# A nanobody against an SprT-like protein from Acholeplasma laidlawii

The surface covered by this nanobody was a largely helical patch of isoleucines, a tryptophan and a phenylalanine, bordered by lysines and acidic residues. It belonged to our target, an SprT-like domain-containing protein from Acholeplasma laidlawii.

The target sequence: MNNEKIIDIGTQIVSKILDFPIPELYIIEQSKLPNKEITGIYSFGENEIIFNEEWVNRSQWIEVIITVFHEMRHAYQGYCIRTKNRESAETIKAWESEINCYIMPSGKNNGIDDKSYLTQEIEIDAIAFAHWIVKKEFDLKTVIPDLIKKKVNEKIKTFEIIGITQINL

The starting nanobody: QVQLVESGGGLVQSGDSLRLSCTASGRIDLGTLLGWYRQAPGKRRELVADIFGRTSTNYADSVKGRFTISRDNTKDTVYLQMNSLKPEDTAVYYCNAFNYDTDQNYWGKGTQVTVSS

Computed backbone of the complex, before any changes:
């Protein structure tokens, strides 16, 4: 299974749709990662995406590309913050404010820690975006946690409207 | 077992157009990478174009702007529109399908394209 090609495909899809440059991408051996639970993660400070090599090699292509879409949406959020462009000033300020207090996902106290992570607006945005792209490109669905389902569904409707406008331009 | 059948090859003049078709004997889903490769005599088989999902296309530099890959999921068919053909496009063109869920790789038998100067 050549999931490195899936990463490339996923990054090209998002970069083309959102019209922004692809950040630096690294595939790192699990033993060299600070947290072995990492699958894929965007660094707002470094403007880079890191993937866990072992996870990439063992995972189904759809799991890999969903993660790519999610992290590329974070890269877009970072791009908008750095350039002050493409999104409203209100949206950019809200994203920037939340990034300064960002809560990383945790395996400890699974419900509480995941709840704090999942309810962040930048995460809801990325989850909704990944769902929208997966449906648009592959006619497939993603799993949306019940806790955030209402907010995610509202955000998906926003992307459906924007997607129509961008296609027509 | 999926069989891929190419059609549309032939002999044409430099500057002409051809459209290649490849029809699968079974259902091709959007998680299947569909592609066209070509092989000229004495050369390695090289990627011409591929498509994944609805919109992710990739082209060899030598064909960008002249060739277009597309798919019709209702017909389990992939196309290669070849415009502004050149003698250096002369090759056997092969259809390829790679299913990322099963790691199964299928090849057609190929169709000859010959472009005379």

Every structure and effect on binding described here was computed, not measured. Numbering is sequential along each chain and follows no antibody scheme. Each variant was compared with the parent sequence, meaning the best design up to that point, and only improvements were carried forward.

## CDR2 and the hydrophobic patch

We begin with Phe52Leu in CDR2, which was predicted to impair binding. The binder's phenylalanine had rested against target Ile6, Ile9, Trp61 and Phe138, whereas leucine reached only Ile9 and Phe138. Leucine is also hydrophobic, so the likely shortfall was size and shape: it could not span the patch as the ring had.

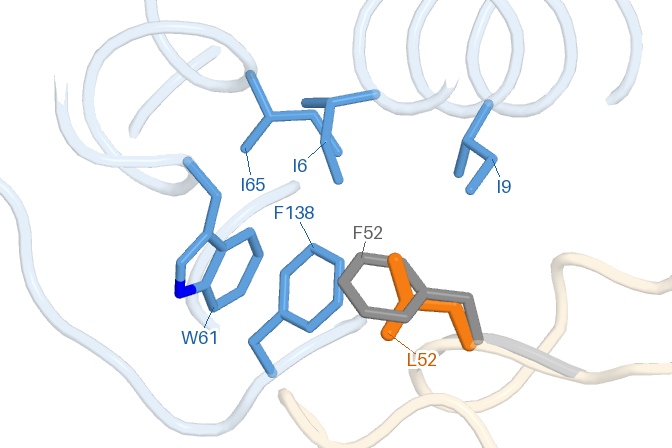
Phe52Leu near target Ile6, Ile9, Trp61 and Phe138, with the old side chain gray, the new one orange and target residues blue. The close-ups each come from a single predicted structure, whose polar contacts are dashed; some don't hold up in repeat predictions, and the text doesn't count them.

Next door, Gly53Leu was predicted to impair binding severely. The glycine had only grazed target Glu137 and Phe138. The variant could not be placed reliably on the target, so a lack of room for leucine remained a conjecture.

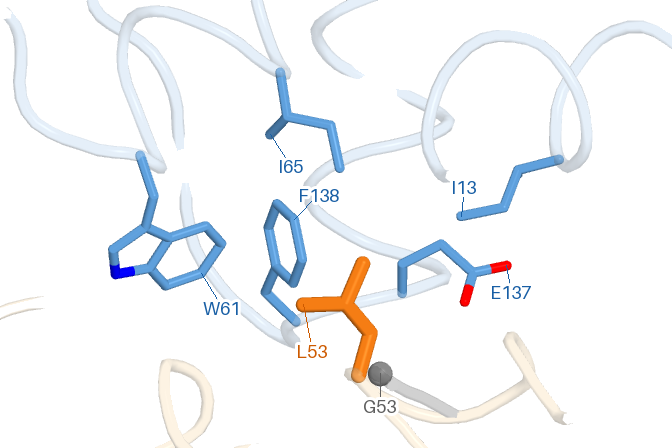
Gly53Leu with target Ile13, Trp61, Glu137 and Phe138.

The pair Phe52Leu + Tyr100His was also predicted to impair binding severely. Leu52 again lost target Ile6 and Trp61. In CDR3, His100 kept the tyrosine's contact with target Trp61 but exchanged Ile6 for Met1, which binder Leu33 now touched too. The penalty exceeded that of Phe52Leu alone, suggesting that the smaller, more polar ring added a cost in this background, where neither position covered target Ile6.

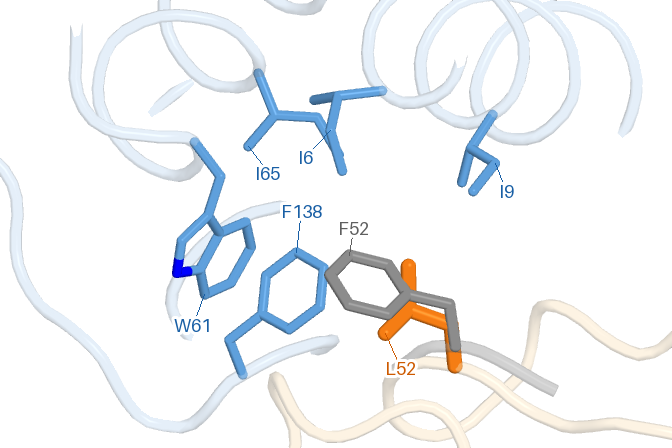
Phe52Leu with target Ile6, Ile9, Trp61, Ile65 and Phe138.

## CDR1 and the acidic rim

For Gly31Asn + Thr55Met, the prediction was impaired binding. In CDR1, Asn31 settled against target Trp61, which glycine had hardly reached. In CDR2, Met55 added packing with target Ile17 and Leu169 and kept its backbone hydrogen bond to Glu137, but the threonine's side-chain bond to that glutamate was gone. The extra packing may not have repaid that loss, although this variant could not separate the two replacements.

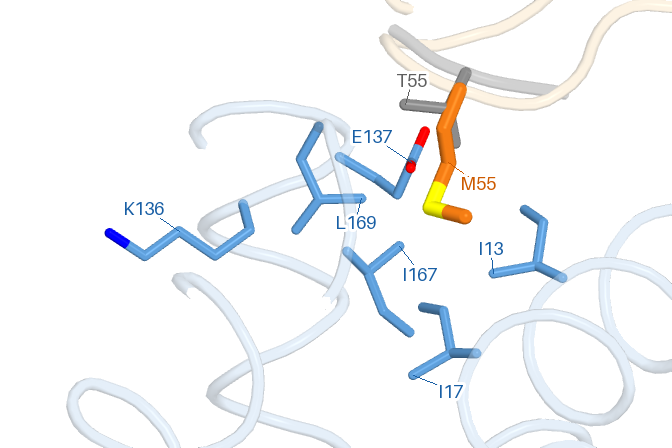
Thr55Met with target Ile17, Glu137 and Leu169.

Leu30Ile, in CDR1, left predicted binding essentially unchanged and was not kept. Leucine had touched target Phe138 and Asp139, while isoleucine touched only Phe138. Binder Arg54 lost its salt bridge to target Asp139, and binder Tyr100 gained contact with target Asn2. These changes may have roughly cancelled.

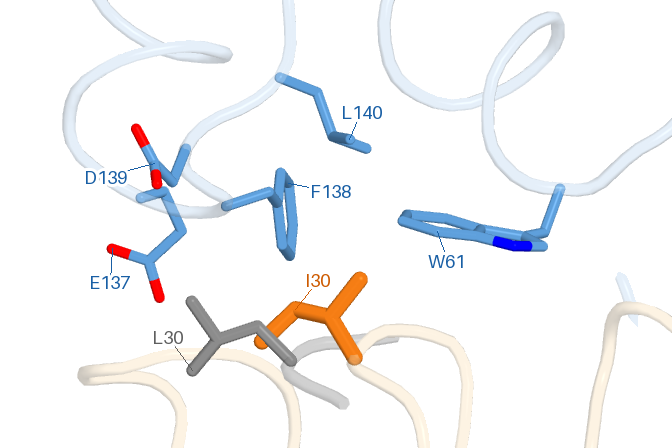
Leu30Ile with target Trp61, Phe138 and Asp139.

Back in CDR2, Arg54Ser was predicted to impair binding. Arginine had formed hydrogen bonds with target Lys136 and Glu137 and a salt bridge with Asp139. Serine still bonded to Lys136 and Glu137, but the salt bridge disappeared, as did binder Leu30's contact with target Asp139. A long, positive side chain seemed better suited to this acidic rim.

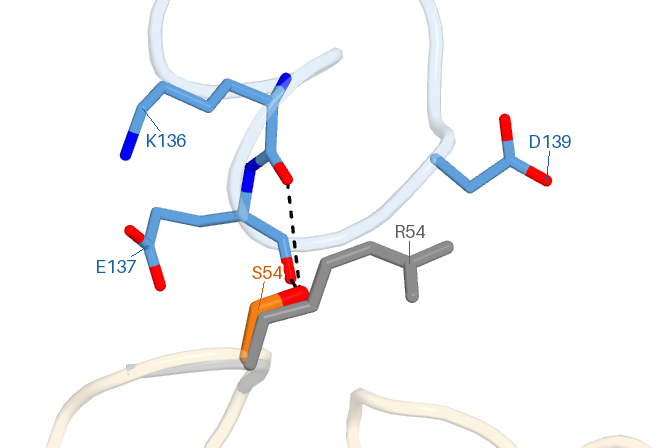
Arg54Ser with target Lys136, Glu137 and Asp139.

Together, Arg54Glu + Tyr100Met were predicted to impair binding greatly. Glu54 held on to target Glu137 but lost the bonds to Lys136 and Asp139, and Met100 kept target Ile6 but lost Trp61. Binder Leu30 also left target Asp139, and binder Asp50 lost its salt bridge to target Lys5. Charge repulsion and the missing aromatic ring were both plausible causes, and neither could be singled out.

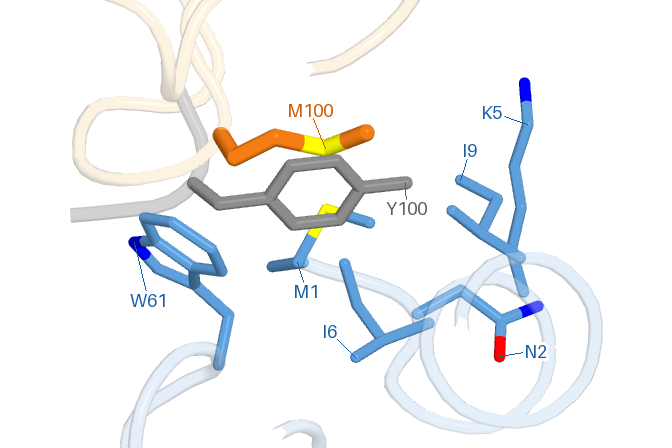
Tyr100Met with target Lys5, Ile6 and Trp61.

On its own, Arg54Asp was predicted to impair binding severely. No dependable model of the complex emerged, so there were no new contacts to inspect. Chemically, an acid in place of the arginine would be expected to repel target Glu137 and Asp139, which fitted its faring worse than neutral serine.

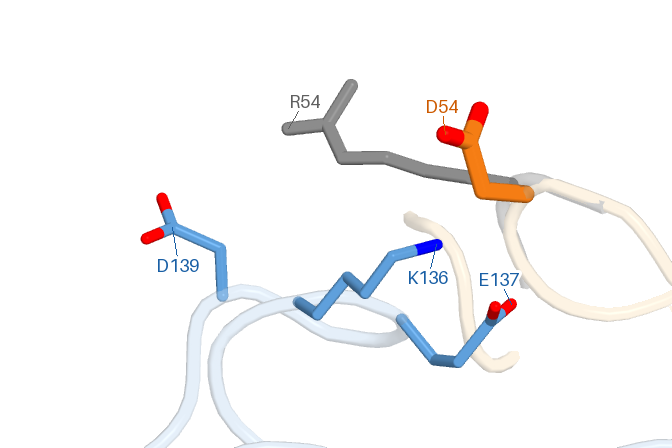
Arg54Asp with target Lys136, Glu137 and Asp139.

## CDR3 and the N-terminal helix

Tyr100Phe was predicted to improve binding, and this variant became the parent sequence. Tyrosine had lain against target Ile6 and Trp61, and phenylalanine added Asn2, Lys5 and Ile9. Removing the hydroxyl probably let the ring sit more snugly on this largely nonpolar surface. Elsewhere, the backbone of binder Thr57 bonded to target Lys16, and binder Phe98 touched target Asn2. The gain came even though binder Asp50 lost its salt bridge to target Lys5 and binder Thr55 its packing with target Glu137.

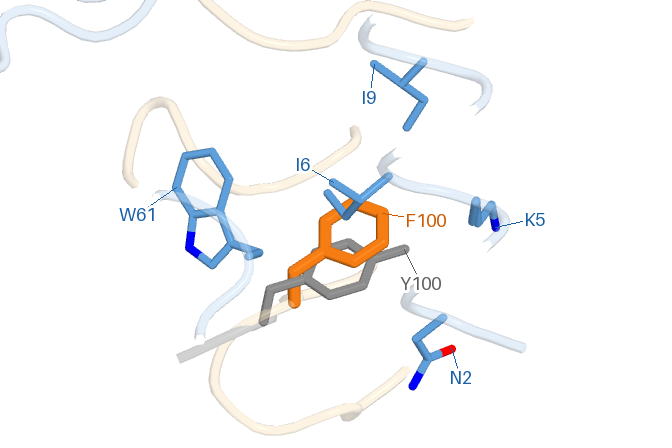
Tyr100Phe with target Asn2, Lys5, Ile6, Ile9 and Trp61.

## CDR2 beside target Glu137

On that background, Ser56Ile was predicted to improve binding, and it joined Phe100 in the parent sequence. Serine had contacted target Ile13, while isoleucine reached both Ile13 and Glu137. A branched hydrocarbon plausibly filled the space between them better than a small polar group. Binder Thr57 lost its bond to target Lys16, and binder Phe100 its contact with target Ile9.

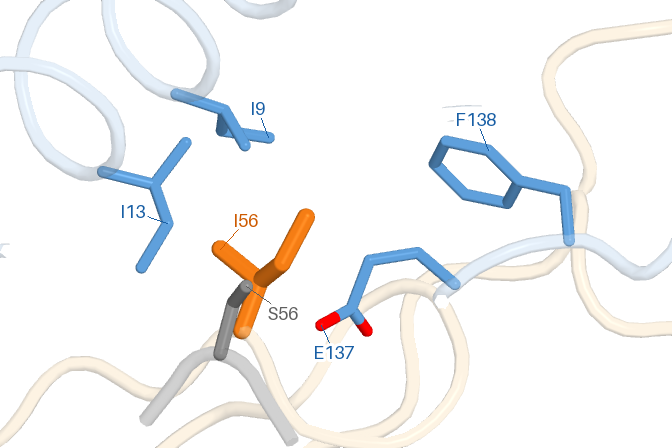
Ser56Ile with target Ile9, Ile13, Glu137 and Phe138.

Gly53Ala was predicted to impair binding severely. Where glycine had just brushed target Glu137 and Phe138, alanine pressed against both, and binder Ile56 gained contact with target Ile167. Added contacts alone did not explain the result. Taken with the leucine variant, it suggested that even a methyl group crowded this spot, or that the loop needed a backbone shape that glycine adopts most easily.

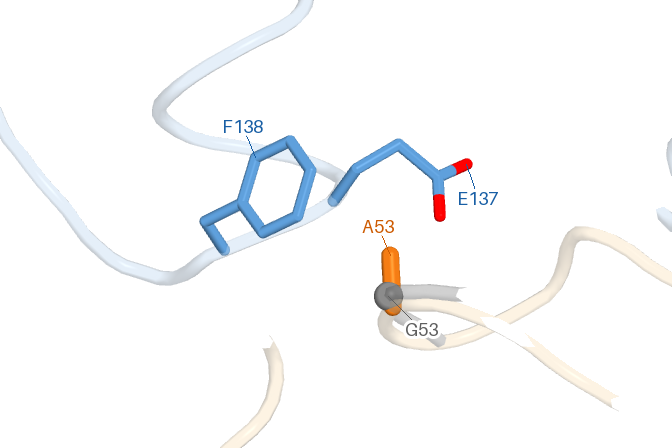
Gly53Ala with target Glu137 and Phe138.

## The edges of the interface

Asp29Gly + Phe98Ile was predicted to improve binding, and both replacements entered the parent sequence. Position 29, in CDR1, had no stable target contact before or after. In CDR3, Phe98 by now had none either, and Ile98 only skimmed target Lys5.

The new contacts arose in CDR2, where binder Thr55 met Thr165 and Gln166 in the target's C-terminal tail and formed a backbone-to-backbone hydrogen bond with Ile167. The effect may therefore have been indirect, through the way the loops settled. The local contacts did not explain it, and neither replacement could be credited alone.

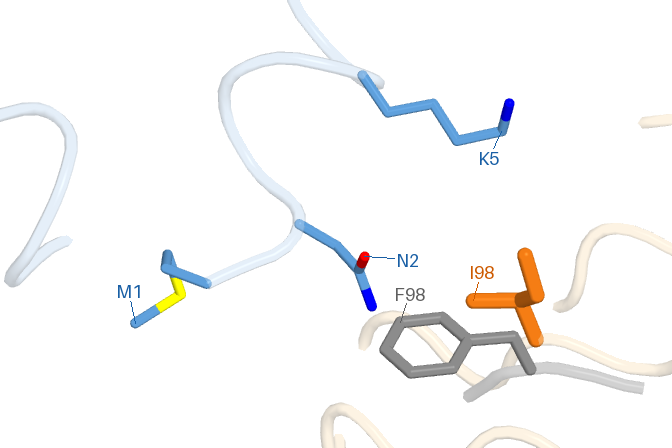
Phe98Ile with target Met1, Asn2 and Lys5.

Thr55Met, this time alone, was predicted to impair binding. Methionine preserved the tail contacts and the backbone bond to target Glu137, and binder Arg54 gained a bond to the backbone of target Lys136. What vanished, as in the earlier pair, was the bond from the threonine hydroxyl to target Glu137. That made the hydroxyl the likely reason threonine suited this position.

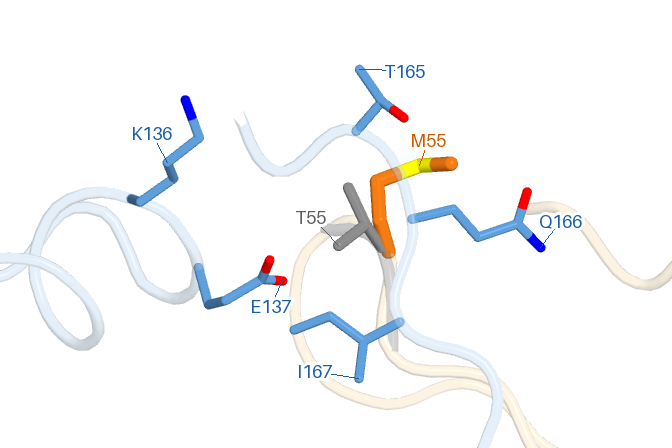
Thr55Met with target Glu137, Thr165, Gln166 and Ile167.

## The surface around target Ile6 and Trp61

With Phe100Leu, binding was predicted to be impaired. The ring had covered target Lys5, Ile6 and Trp61, whereas leucine touched Met1 and Trp61. Binder Phe52 also lost target Ile6, although binder Arg54 gained the bond to target Lys136. Alongside the tyrosine, histidine and methionine variants, this suggested that position 100 was best filled by a side chain both aromatic and nonpolar.

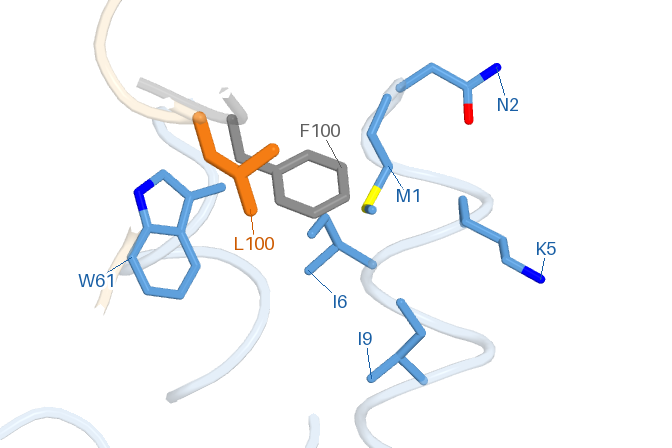
Phe100Leu with target Met1, Lys5, Ile6 and Trp61.

Phe52Gly was predicted to impair binding greatly. The packing with target Ile6, Ile9, Trp61 and Phe138 gave way to a faint touch on Glu137, and the nanobody shifted on the target. Binder Thr55 lost its hold on the tail. New contacts from binder Leu33 and Phe100 to target Met1, and from binder Arg54 to target Lys136, did not compensate. The ring appeared to fix the binder's position as well as cover the patch.

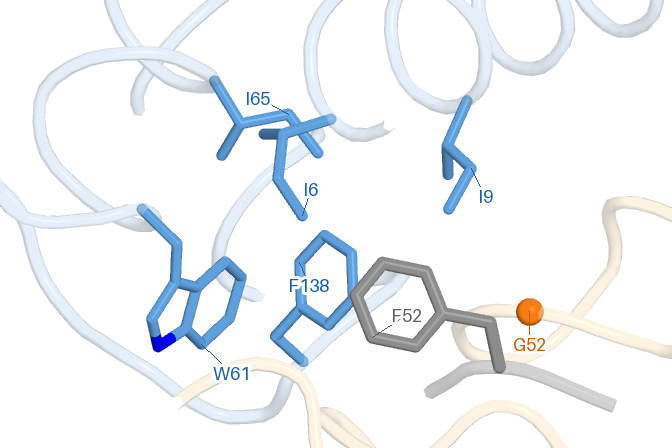
Phe52Gly with target Ile6, Ile9, Trp61 and Phe138.

## The whole interface

The best design carried Asp29Gly + Ser56Ile + Phe98Ile + Tyr100Phe, which together were predicted to improve binding greatly over the start. In its confidently modelled interface, binder Ile56 also packed against target Ile167 and Leu169. Binder Thr57 paired its backbone with those same residues and formed a hydrogen bond with target Asn168.

The final sequence: QVQLVESGGGLVQSGDSLRLSCTASGRIGLGTLLGWYRQAPGKRRELVADIFGRTITNYADSVKGRFTISRDNTKDTVYLQMNSLKPEDTAVYYCNAINFDTDQNYWGKGTQVTVSS

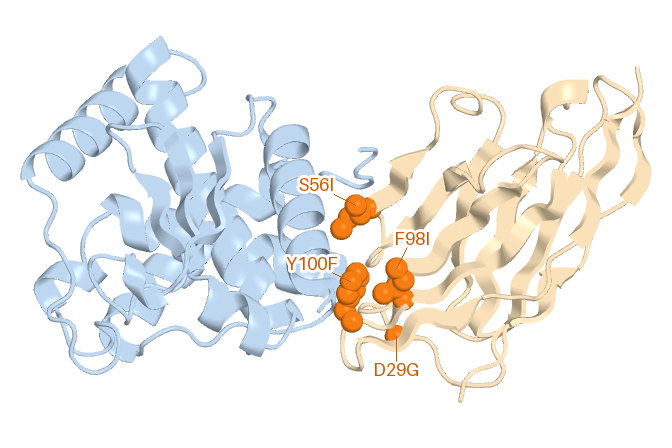
The whole final complex, with the target pale blue, the binder pale orange and the side chains that differ from the start as orange spheres.

So what did this target want from a binder? The predictions favored phenylalanines at binder positions 52 and 100, sharing the hydrophobic surface around target Ile6 and Trp61. Along CDR2, they favored glycine at 53, a positive arginine at 54 facing target Asp139, a threonine hydroxyl at 55 for target Glu137, and a hydrophobic isoleucine at 56 against target Ile13. Backbone pairing with the target's tail extended the modelled interface, while binder Leu30 lay against target Phe138 and binder Asp101 bonded to target Trp61. Binder Gly29 and Ile98 were supported only as a pair.

The predictions argued against shrinking either of those binder rings, adding a side chain at 53, putting an acid at 54, or trading the hydroxyl at 55 for hydrophobic bulk.